Biochemist: The target is a DNA repair protein from Neisseriaceae: MNDLLSYKGYEGTVQYSKEDDCLHGRVLHIRSVLGYGGETLAEVKAMFEQAVDEYLVMCAEEGISPEKPYKGSLNVRLGAELHRQAAAMAARQHTSLNDLIVQAVERQVRETLPA

The starting antibody Fv, numbered sequentially along each chain, is: VH: QVQLVQSGAEVKKPGSSVKVSCKASGGDVSRLIIGWVRQAPGQGLEWVGSVSFRNGRTNYARKFQGRVTITADKSSNIAYMELTSLRFEDTAVYYCAREIRPHIKLSKLLGREPEDVWGQGTTVTVSS VL: QSALTQPPSASGSPGQSVTISCTGTYNDVDIIELVSWYQQHAGKVPKLMIFEANKRHSGVPDRFSGSKSGNTASLTVSGLQAEDEADYYCSSYVVWKRIYVFGGGTKLTVL

Modelled complex:
Amino acid sequence: MNDLLSYKGYEGTVQYSKEDDCLHGRVLHIRSVLGYGGETLAEVKAMFEQAVDEYLVMCAEEGISPEKPYKGSLNVRLGAELHRQAAAMAARQHTSLNDLIVQAVERQVRETLPA
Amino acid sequence: QVQLVQSGAEVKKPGSSVKVSCKASGGDVSRLIIGWVRQAPGQGLEWVGSVSFRNGRTNYARKFQGRVTITADKSSNIAYMELTSLRFEDTAVYYCAREIRPHIKLSKLLGREPEDVWGQGTTVTVSS
Amino acid sequence: QSALTQPPSASGSPGQSVTISCTGTYNDVDIIELVSWYQQHAGKVPKLMIFEANKRHSGVPDRFSGSKSGNTASLTVSGLQAEDEADYYCSSYVVWKRIYVFGGGTKLTVL
């Protein structure tokens, strides 16, 4: 139920609407509001893909780069104590603080992925 | 810049049909989406439906589903709204307008604001 | 029944501020994010004042402002003037249904 739809690098939600007795969702992590809906999961998947395709066509026609939901770069606030500890660990391992953080996040994500 | 000019006033009997035209000129009509909005005397604005000049796709308000047909003729740049089985309560001013697509955040992506373009309105009176 | 609810009337004296609400009838927060506000004087076509909840259309005085909180969008008219007497409509686009909705409208009277 919490699995995301995926298409051309975009992900989207699926939620049940009691009011309309149907499924609907929204594309994640972009500023534009790309919504879709349907009575069945198959219809919702088709409408999600259509919403993404229509968005990409509009971007091309307007001469803009499509919004990317994940750029691979973000700012984090570790706090002074954890920052010091992580820097020391990275130095002992002969790696950068950035690489240490990437490895830690990758391990955490891998451990929580569905089988 | 797009301009919208509508057909003239209509007086119709109950049970008949009316077809209102909206001619678009100026600007890039090929990407235009026309929305139809009506206003009965002393009442509020009510969205009826829309059509895209690009692909002819339509969307209708549930209230009008089955009685309204909205079309776009690319060759003439005219959009039409036809309402059938007219009732006294269909008496209203019918506007066409450039429909805004706010879900694509053009103000954030391109620094653009939507164009605010309305036709002059077409009065449709349903009387016996 | 509209997905957007407005009070039928509002009033204020010249120079005061008036706020008009527009509340979604469903818990659909996207509908409020996409709200537009229109001003309509008697006998005239509607004029777009605010789009995307809080962005002022060009040529609109800065005493008109839009905001949102939870399931409610608001239009505030500060420094009220006689010419602000008009009907005000909120509207929005229900993206996943591909339909527009208008609120019922609010008649603003300048006392």

Structural biologist: All structures and binding outcomes here are predicted, not measured.

Biochemist: Would light-chain tryptophan in place of Tyr26 and isoleucine in place of Trp96 weaken binding?

Structural biologist: Yes, that is the prediction. Tyr26 originally meets target Glu19, while Trp96 spreads across target Asp20, Cys22, His24, Gly35 and Tyr36. Isoleucine probably cannot cover that patch, though this design's pose is uncertain.

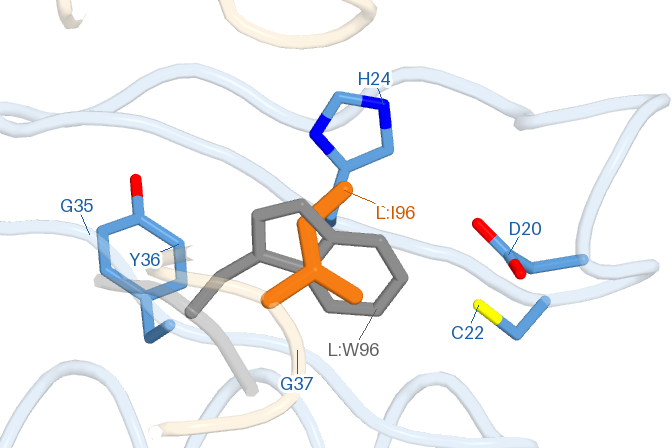
Isoleucine (orange) in place of light-chain Trp96 (gray), overlaid on the earlier pose near target His24 and Tyr36 (blue). Throughout, dashed lines are the polar contacts of just the one model drawn; the text follows the consensus of the predictions, so the two can differ.

Biochemist: Say we put methionine in place of heavy-chain Leu110 and asparagine in place of light-chain Lys97. Gain, loss or no change?

Structural biologist: A predicted loss. Leu110 rests against target Glu62 and Ile64, and Lys97 pairs with target Asp20. The new contacts are unclear, but neutral asparagine cannot keep that salt bridge.

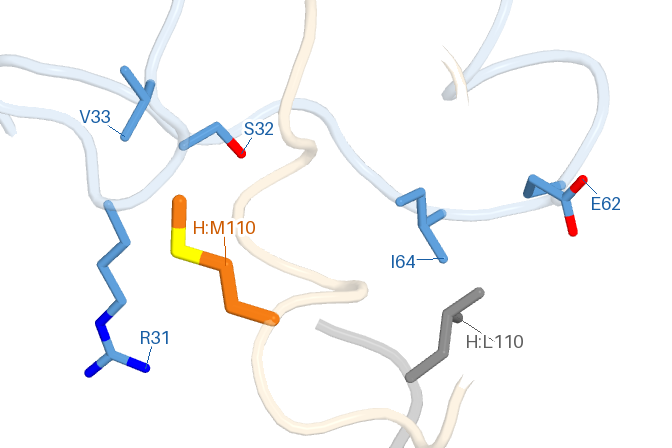
Methionine in place of heavy-chain Leu110, overlaid on the earlier pose near target Glu62 and Ile64.

Biochemist: Do tryptophan in place of heavy-chain Arg112 and alanine in place of light-chain Trp96 damage binding?

Structural biologist: They do; predicted binding suffers greatly. No reliable pose emerges, but losing Arg112's salt bridge to target Glu62 and Trp96's broad ring could explain it.

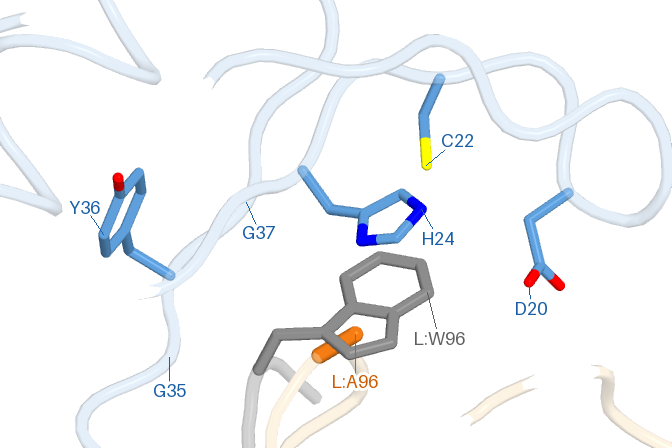
Alanine in place of light-chain Trp96, overlaid on the earlier pose near target His24 and Tyr36.

Biochemist: Would arginine in place of heavy-chain His103 and lysine in place of light-chain Arg98 weaken binding?

Structural biologist: Yes, as modelled. His103 shares a backbone hydrogen bond with target Val33, and Arg98 pairs with target Glu54. Both replacements could in principle do likewise; without a trustworthy pose, the cause remains open.

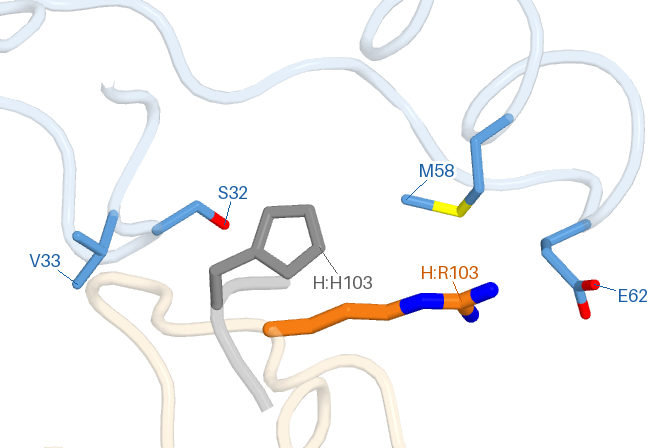
Arginine in place of heavy-chain His103, overlaid on the earlier pose near target Val33 and Met58.

Biochemist: Take heavy-chain asparagine in place of Arg101, valine in place of Ile104 and glutamine in place of Lys105. Gain, loss or neither?

Structural biologist: A predicted gain, making this the working design. Gln105 settles against target Ser32 and Val33, which lysine only brushes, perhaps because glutamine escapes repulsion from target Arg31. Asn101 newly grazes target Met58, while Val104 gives up packing against target Tyr55 and Met58. No substitution earns sole credit.

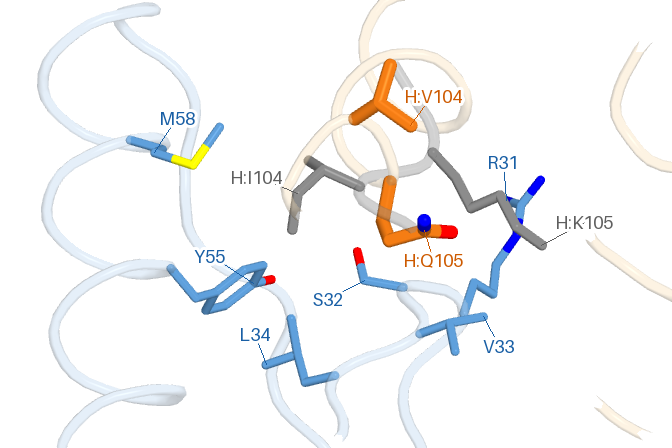
Heavy-chain valine in place of Ile104 and glutamine in place of Lys105, with target Ser32, Val33 and Met58.

Biochemist: Do heavy-chain phenylalanine in place of His103 and valine in place of Leu109 damage binding?

Structural biologist: They don't; predicted binding is stable. Phenylalanine trades a hydrogen bond to target Glu54 for packing against target Leu34, Glu54 and Met58, while the shorter valine hardly reaches target Ile64 and Glu67. These effects may cancel, and neither substitution is kept.

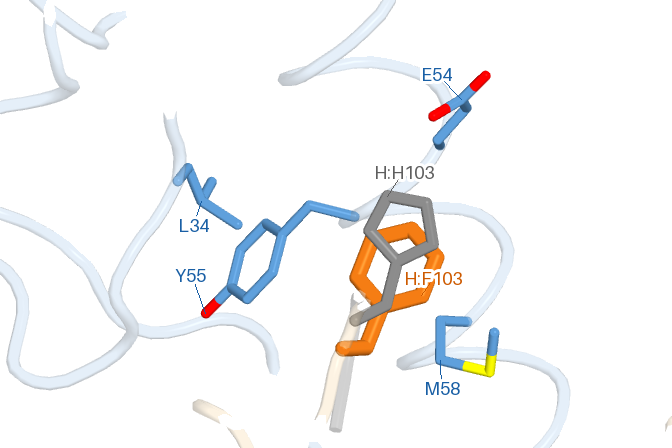
Phenylalanine in place of heavy-chain His103, with target Leu34, Glu54 and Met58.

Biochemist: Would isoleucine in place of heavy-chain Gln105, plus light-chain tyrosine in place of Asp28 and glutamate in place of Asp30, weaken binding?

Structural biologist: No, predicted binding is similar, so the working design stands. Tyr28 gains a hydrogen bond to target Asp20, possibly offsetting Asp30's lost salt bridge to target Arg26. Ile105 holds target Val33 but releases Ser32.

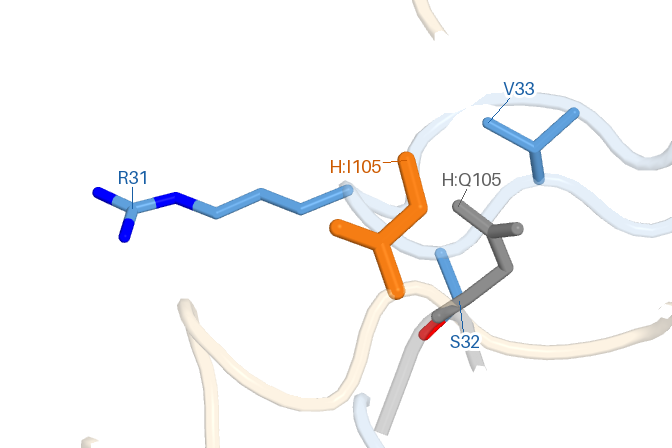
Isoleucine in place of heavy-chain Gln105, with target Ser32 and Val33.

Biochemist: Consider light-chain alanine in place of Tyr93 and threonine in place of Val95. Gain, loss or neither?

Structural biologist: A large predicted gain, and both carry forward. Local contacts don't explain it: position 93 has no lasting contact either way, and threonine loosens valine's packing along target Val33 to Gly35. The loops may resettle, since heavy-chain His103 gains a backbone hydrogen bond with target Gly35, heavy-chain Val104 reaches target Ala51, and light-chain Arg98 switches from target Glu54 to Gln50.

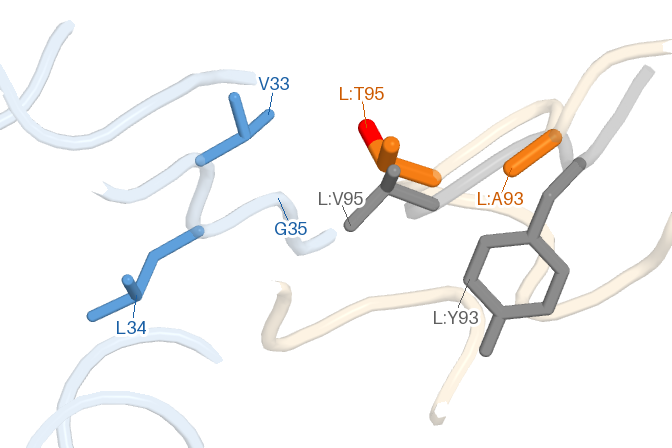
Light-chain threonine in place of Val95 and alanine in place of Tyr93, with target Val33 to Gly35.

Biochemist: Do heavy-chain isoleucine in place of Val104 and serine in place of Lys108 damage binding?

Structural biologist: They don't; predicted binding improves, and both are kept. Isoleucine meets target Leu34, Ala51, Tyr55 and Met58, as valine by now does, perhaps filling that hydrophobic patch better. Ser108 drops lysine's contact with target Arg31, but heavy-chain Ser107 picks it up and hydrogen-bonds to target Ser32.

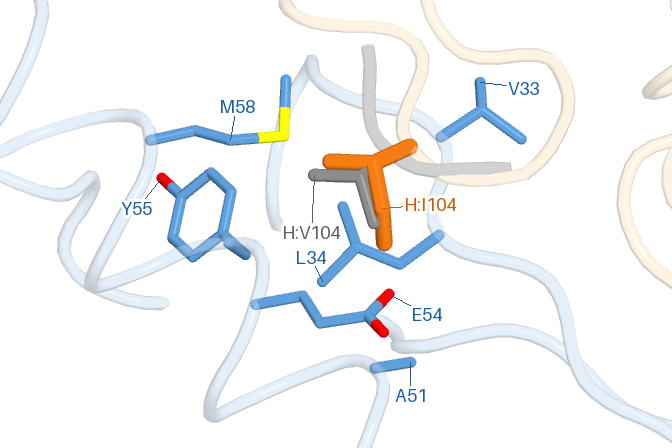
Isoleucine in place of heavy-chain Val104, old binder overlaid on the new pose, with target Leu34 and Tyr55.

Biochemist: Would heavy-chain histidine in place of Leu106 and leucine in place of Ser107, plus phenylalanine in place of light-chain Leu34, weaken binding?

Structural biologist: Yes, predicted binding falls sharply. The more polar His106 leaves target Tyr55 and Met58 for Arg31, and Leu107 loses the bond to target Ser32. Phe34 still meets target Val33, so the heavy-chain substitutions seem likelier causes.

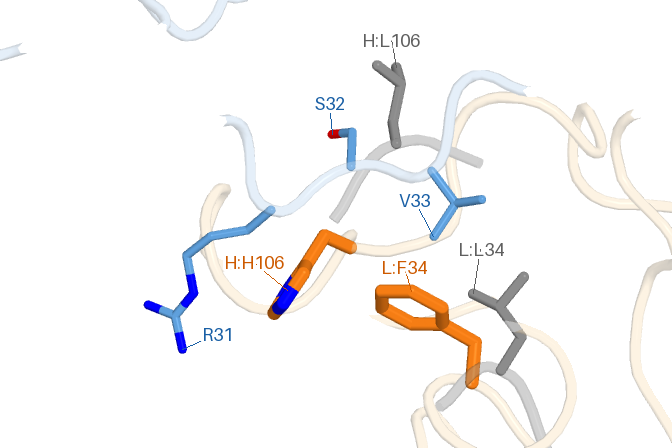
Histidine in place of heavy-chain Leu106 and phenylalanine in place of light-chain Leu34, old binder overlaid, with target Arg31 and Val33.

Biochemist: Say we put tyrosine in place of heavy-chain His103 and histidine in place of light-chain Tyr26. Gain, loss or neither?

Structural biologist: A large predicted loss. Tyr103 still hydrogen-bonds to target Glu54, but the pose shifts and backbone bonds to target Gly35 and Val33 disappear, possibly because of the larger ring. His26 loses faint contacts with target Glu19 and Asp20.

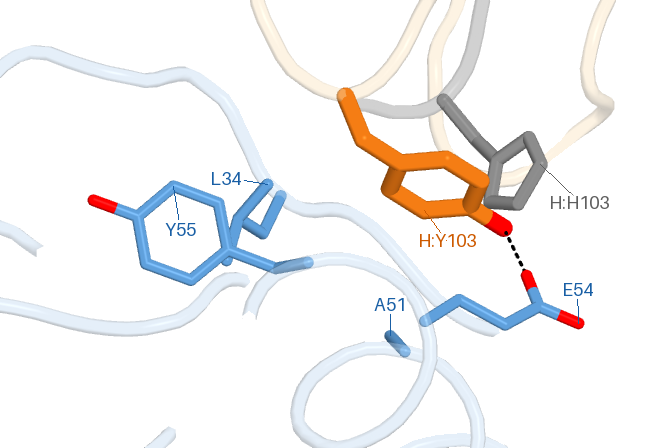
Tyrosine in place of heavy-chain His103, old binder overlaid, with target Ala51 and Glu54.

Biochemist: Do heavy-chain phenylalanine in place of Leu106 and asparagine in place of Gly111, plus glycine in place of light-chain Lys97, damage binding?

Structural biologist: They do; predicted binding suffers badly. The binder shifts, Phe106 loses target Tyr55 and Met58, and Gly97 forfeits the salt bridge to target Asp20. Position 111 stays unengaged. Hydrophobicity alone may not suffice at 106.

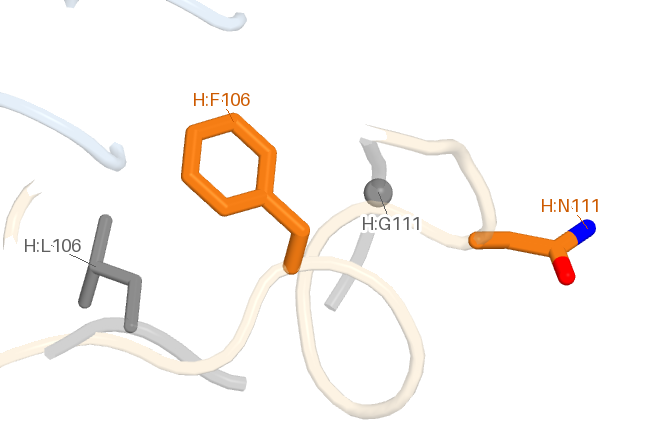
Heavy-chain phenylalanine in place of Leu106 and asparagine in place of Gly111, old binder overlaid.

Biochemist: Would light-chain isoleucine in place of Asp30 and phenylalanine in place of Leu34 weaken binding?

Structural biologist: Yes, computed binding is far weaker. Uncharged isoleucine loses the salt bridge to target Arg26, which may help anchor the pose. Phe34 keeps touching target Val33, but the binder moves and heavy-chain backbone bonds to target Val33 and Gly35 break.

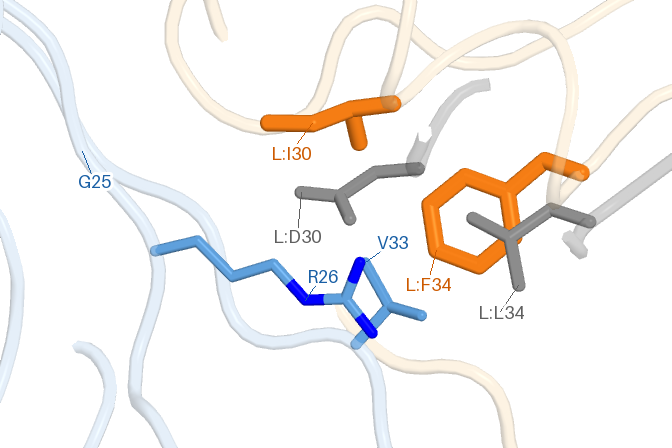
Light-chain phenylalanine in place of Leu34 and isoleucine in place of Asp30, with target Arg26 and Val33.

Biochemist: Take tyrosine in place of heavy-chain Arg112 and threonine in place of light-chain Trp96. Gain, loss or neither?

Structural biologist: A predicted loss. Tyrosine touches target Glu62 without arginine's charge pairing, and small threonine retains only target His24 from tryptophan's patch. Either could contribute.

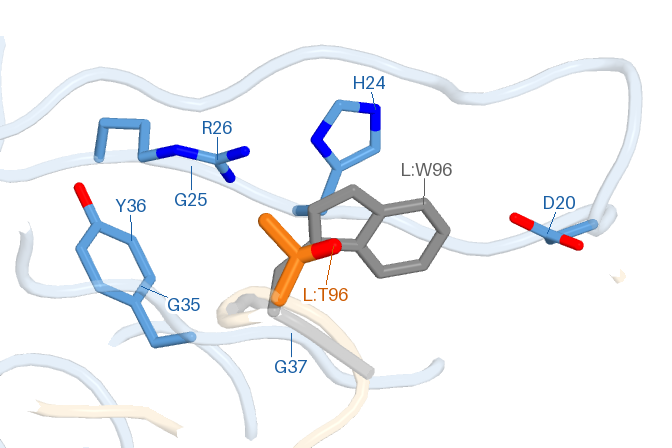
Threonine in place of light-chain Trp96, with target Asp20, His24 and Tyr36.

Biochemist: Do heavy-chain lysine in place of Arg31 and asparagine in place of Leu106 damage binding?

Structural biologist: They do; modelled binding drops steeply. Lysine keeps the hydrogen bond to target Glu61's backbone but loses the salt bridge. Polar Asn106 abandons target Tyr55 and Met58, probably a costly change, and merely skims target Arg31.

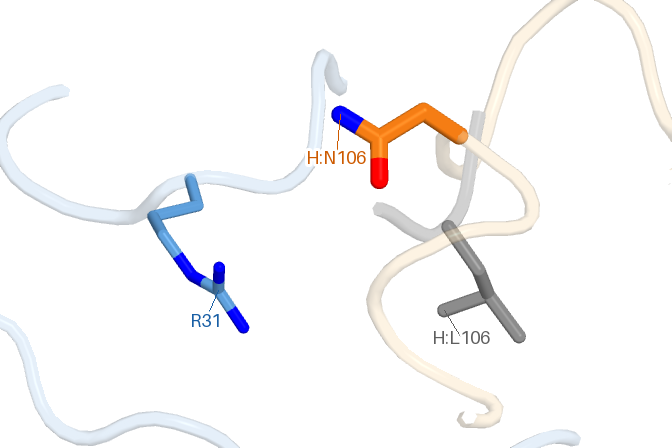
Asparagine in place of heavy-chain Leu106, old binder overlaid, with target Arg31.

Biochemist: Which design comes out best?

Structural biologist: The one carrying heavy-chain Asn101, Gln105 and Ser108, with Ile104 restored, and light-chain Ala93 and Thr95. It is predicted to bind far better than the start: VH: QVQLVQSGAEVKKPGSSVKVSCKASGGDVSRLIIGWVRQAPGQGLEWVGSVSFRNGRTNYARKFQGRVTITADKSSNIAYMELTSLRFEDTAVYYCAREINPHIQLSSLLGREPEDVWGQGTTVTVSS VL: QSALTQPPSASGSPGQSVTISCTGTYNDVDIIELVSWYQQHAGKVPKLMIFEANKRHSGVPDRFSGSKSGNTASLTVSGLQAEDEADYYCSSAVTWKRIYVFGGGTKLTVL

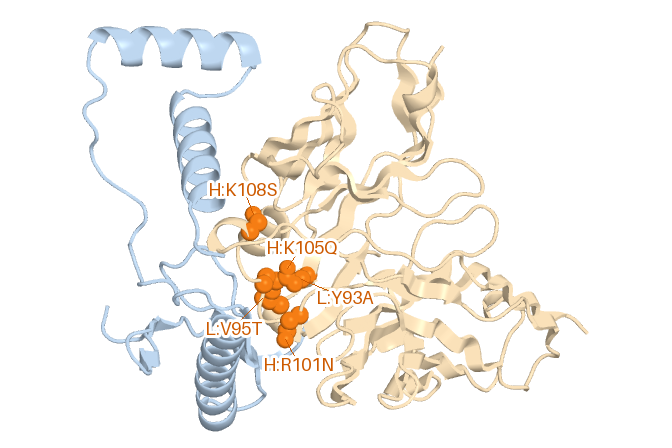
The final complex, with target pale blue, binder pale orange and side chains differing from the start as orange spheres.

Biochemist: What does this target want from a binder?

Structural biologist: The predictions favor branched aliphatic side chains at heavy-chain 104 and 106 against target Tyr55 and Met58, and light-chain Trp96's broad ring over target His24 and Tyr36. Heavy-chain His103 and Gln105 add backbone pairing with target Gly35 and Val33.

Around that core they favor complementary charges: light-chain Asp30 and Lys97 facing target Arg26 and Asp20, and heavy-chain Arg31 and Arg112 facing target Glu61 and Glu62. Light-chain Ala93 and Thr95 help as a pair, apparently indirectly.

They argue against shrinking light-chain Trp96, putting polar or aromatic residues at heavy-chain 106, and removing salt bridges without compensation. Every design combines substitutions, so each single-position preference remains an inference.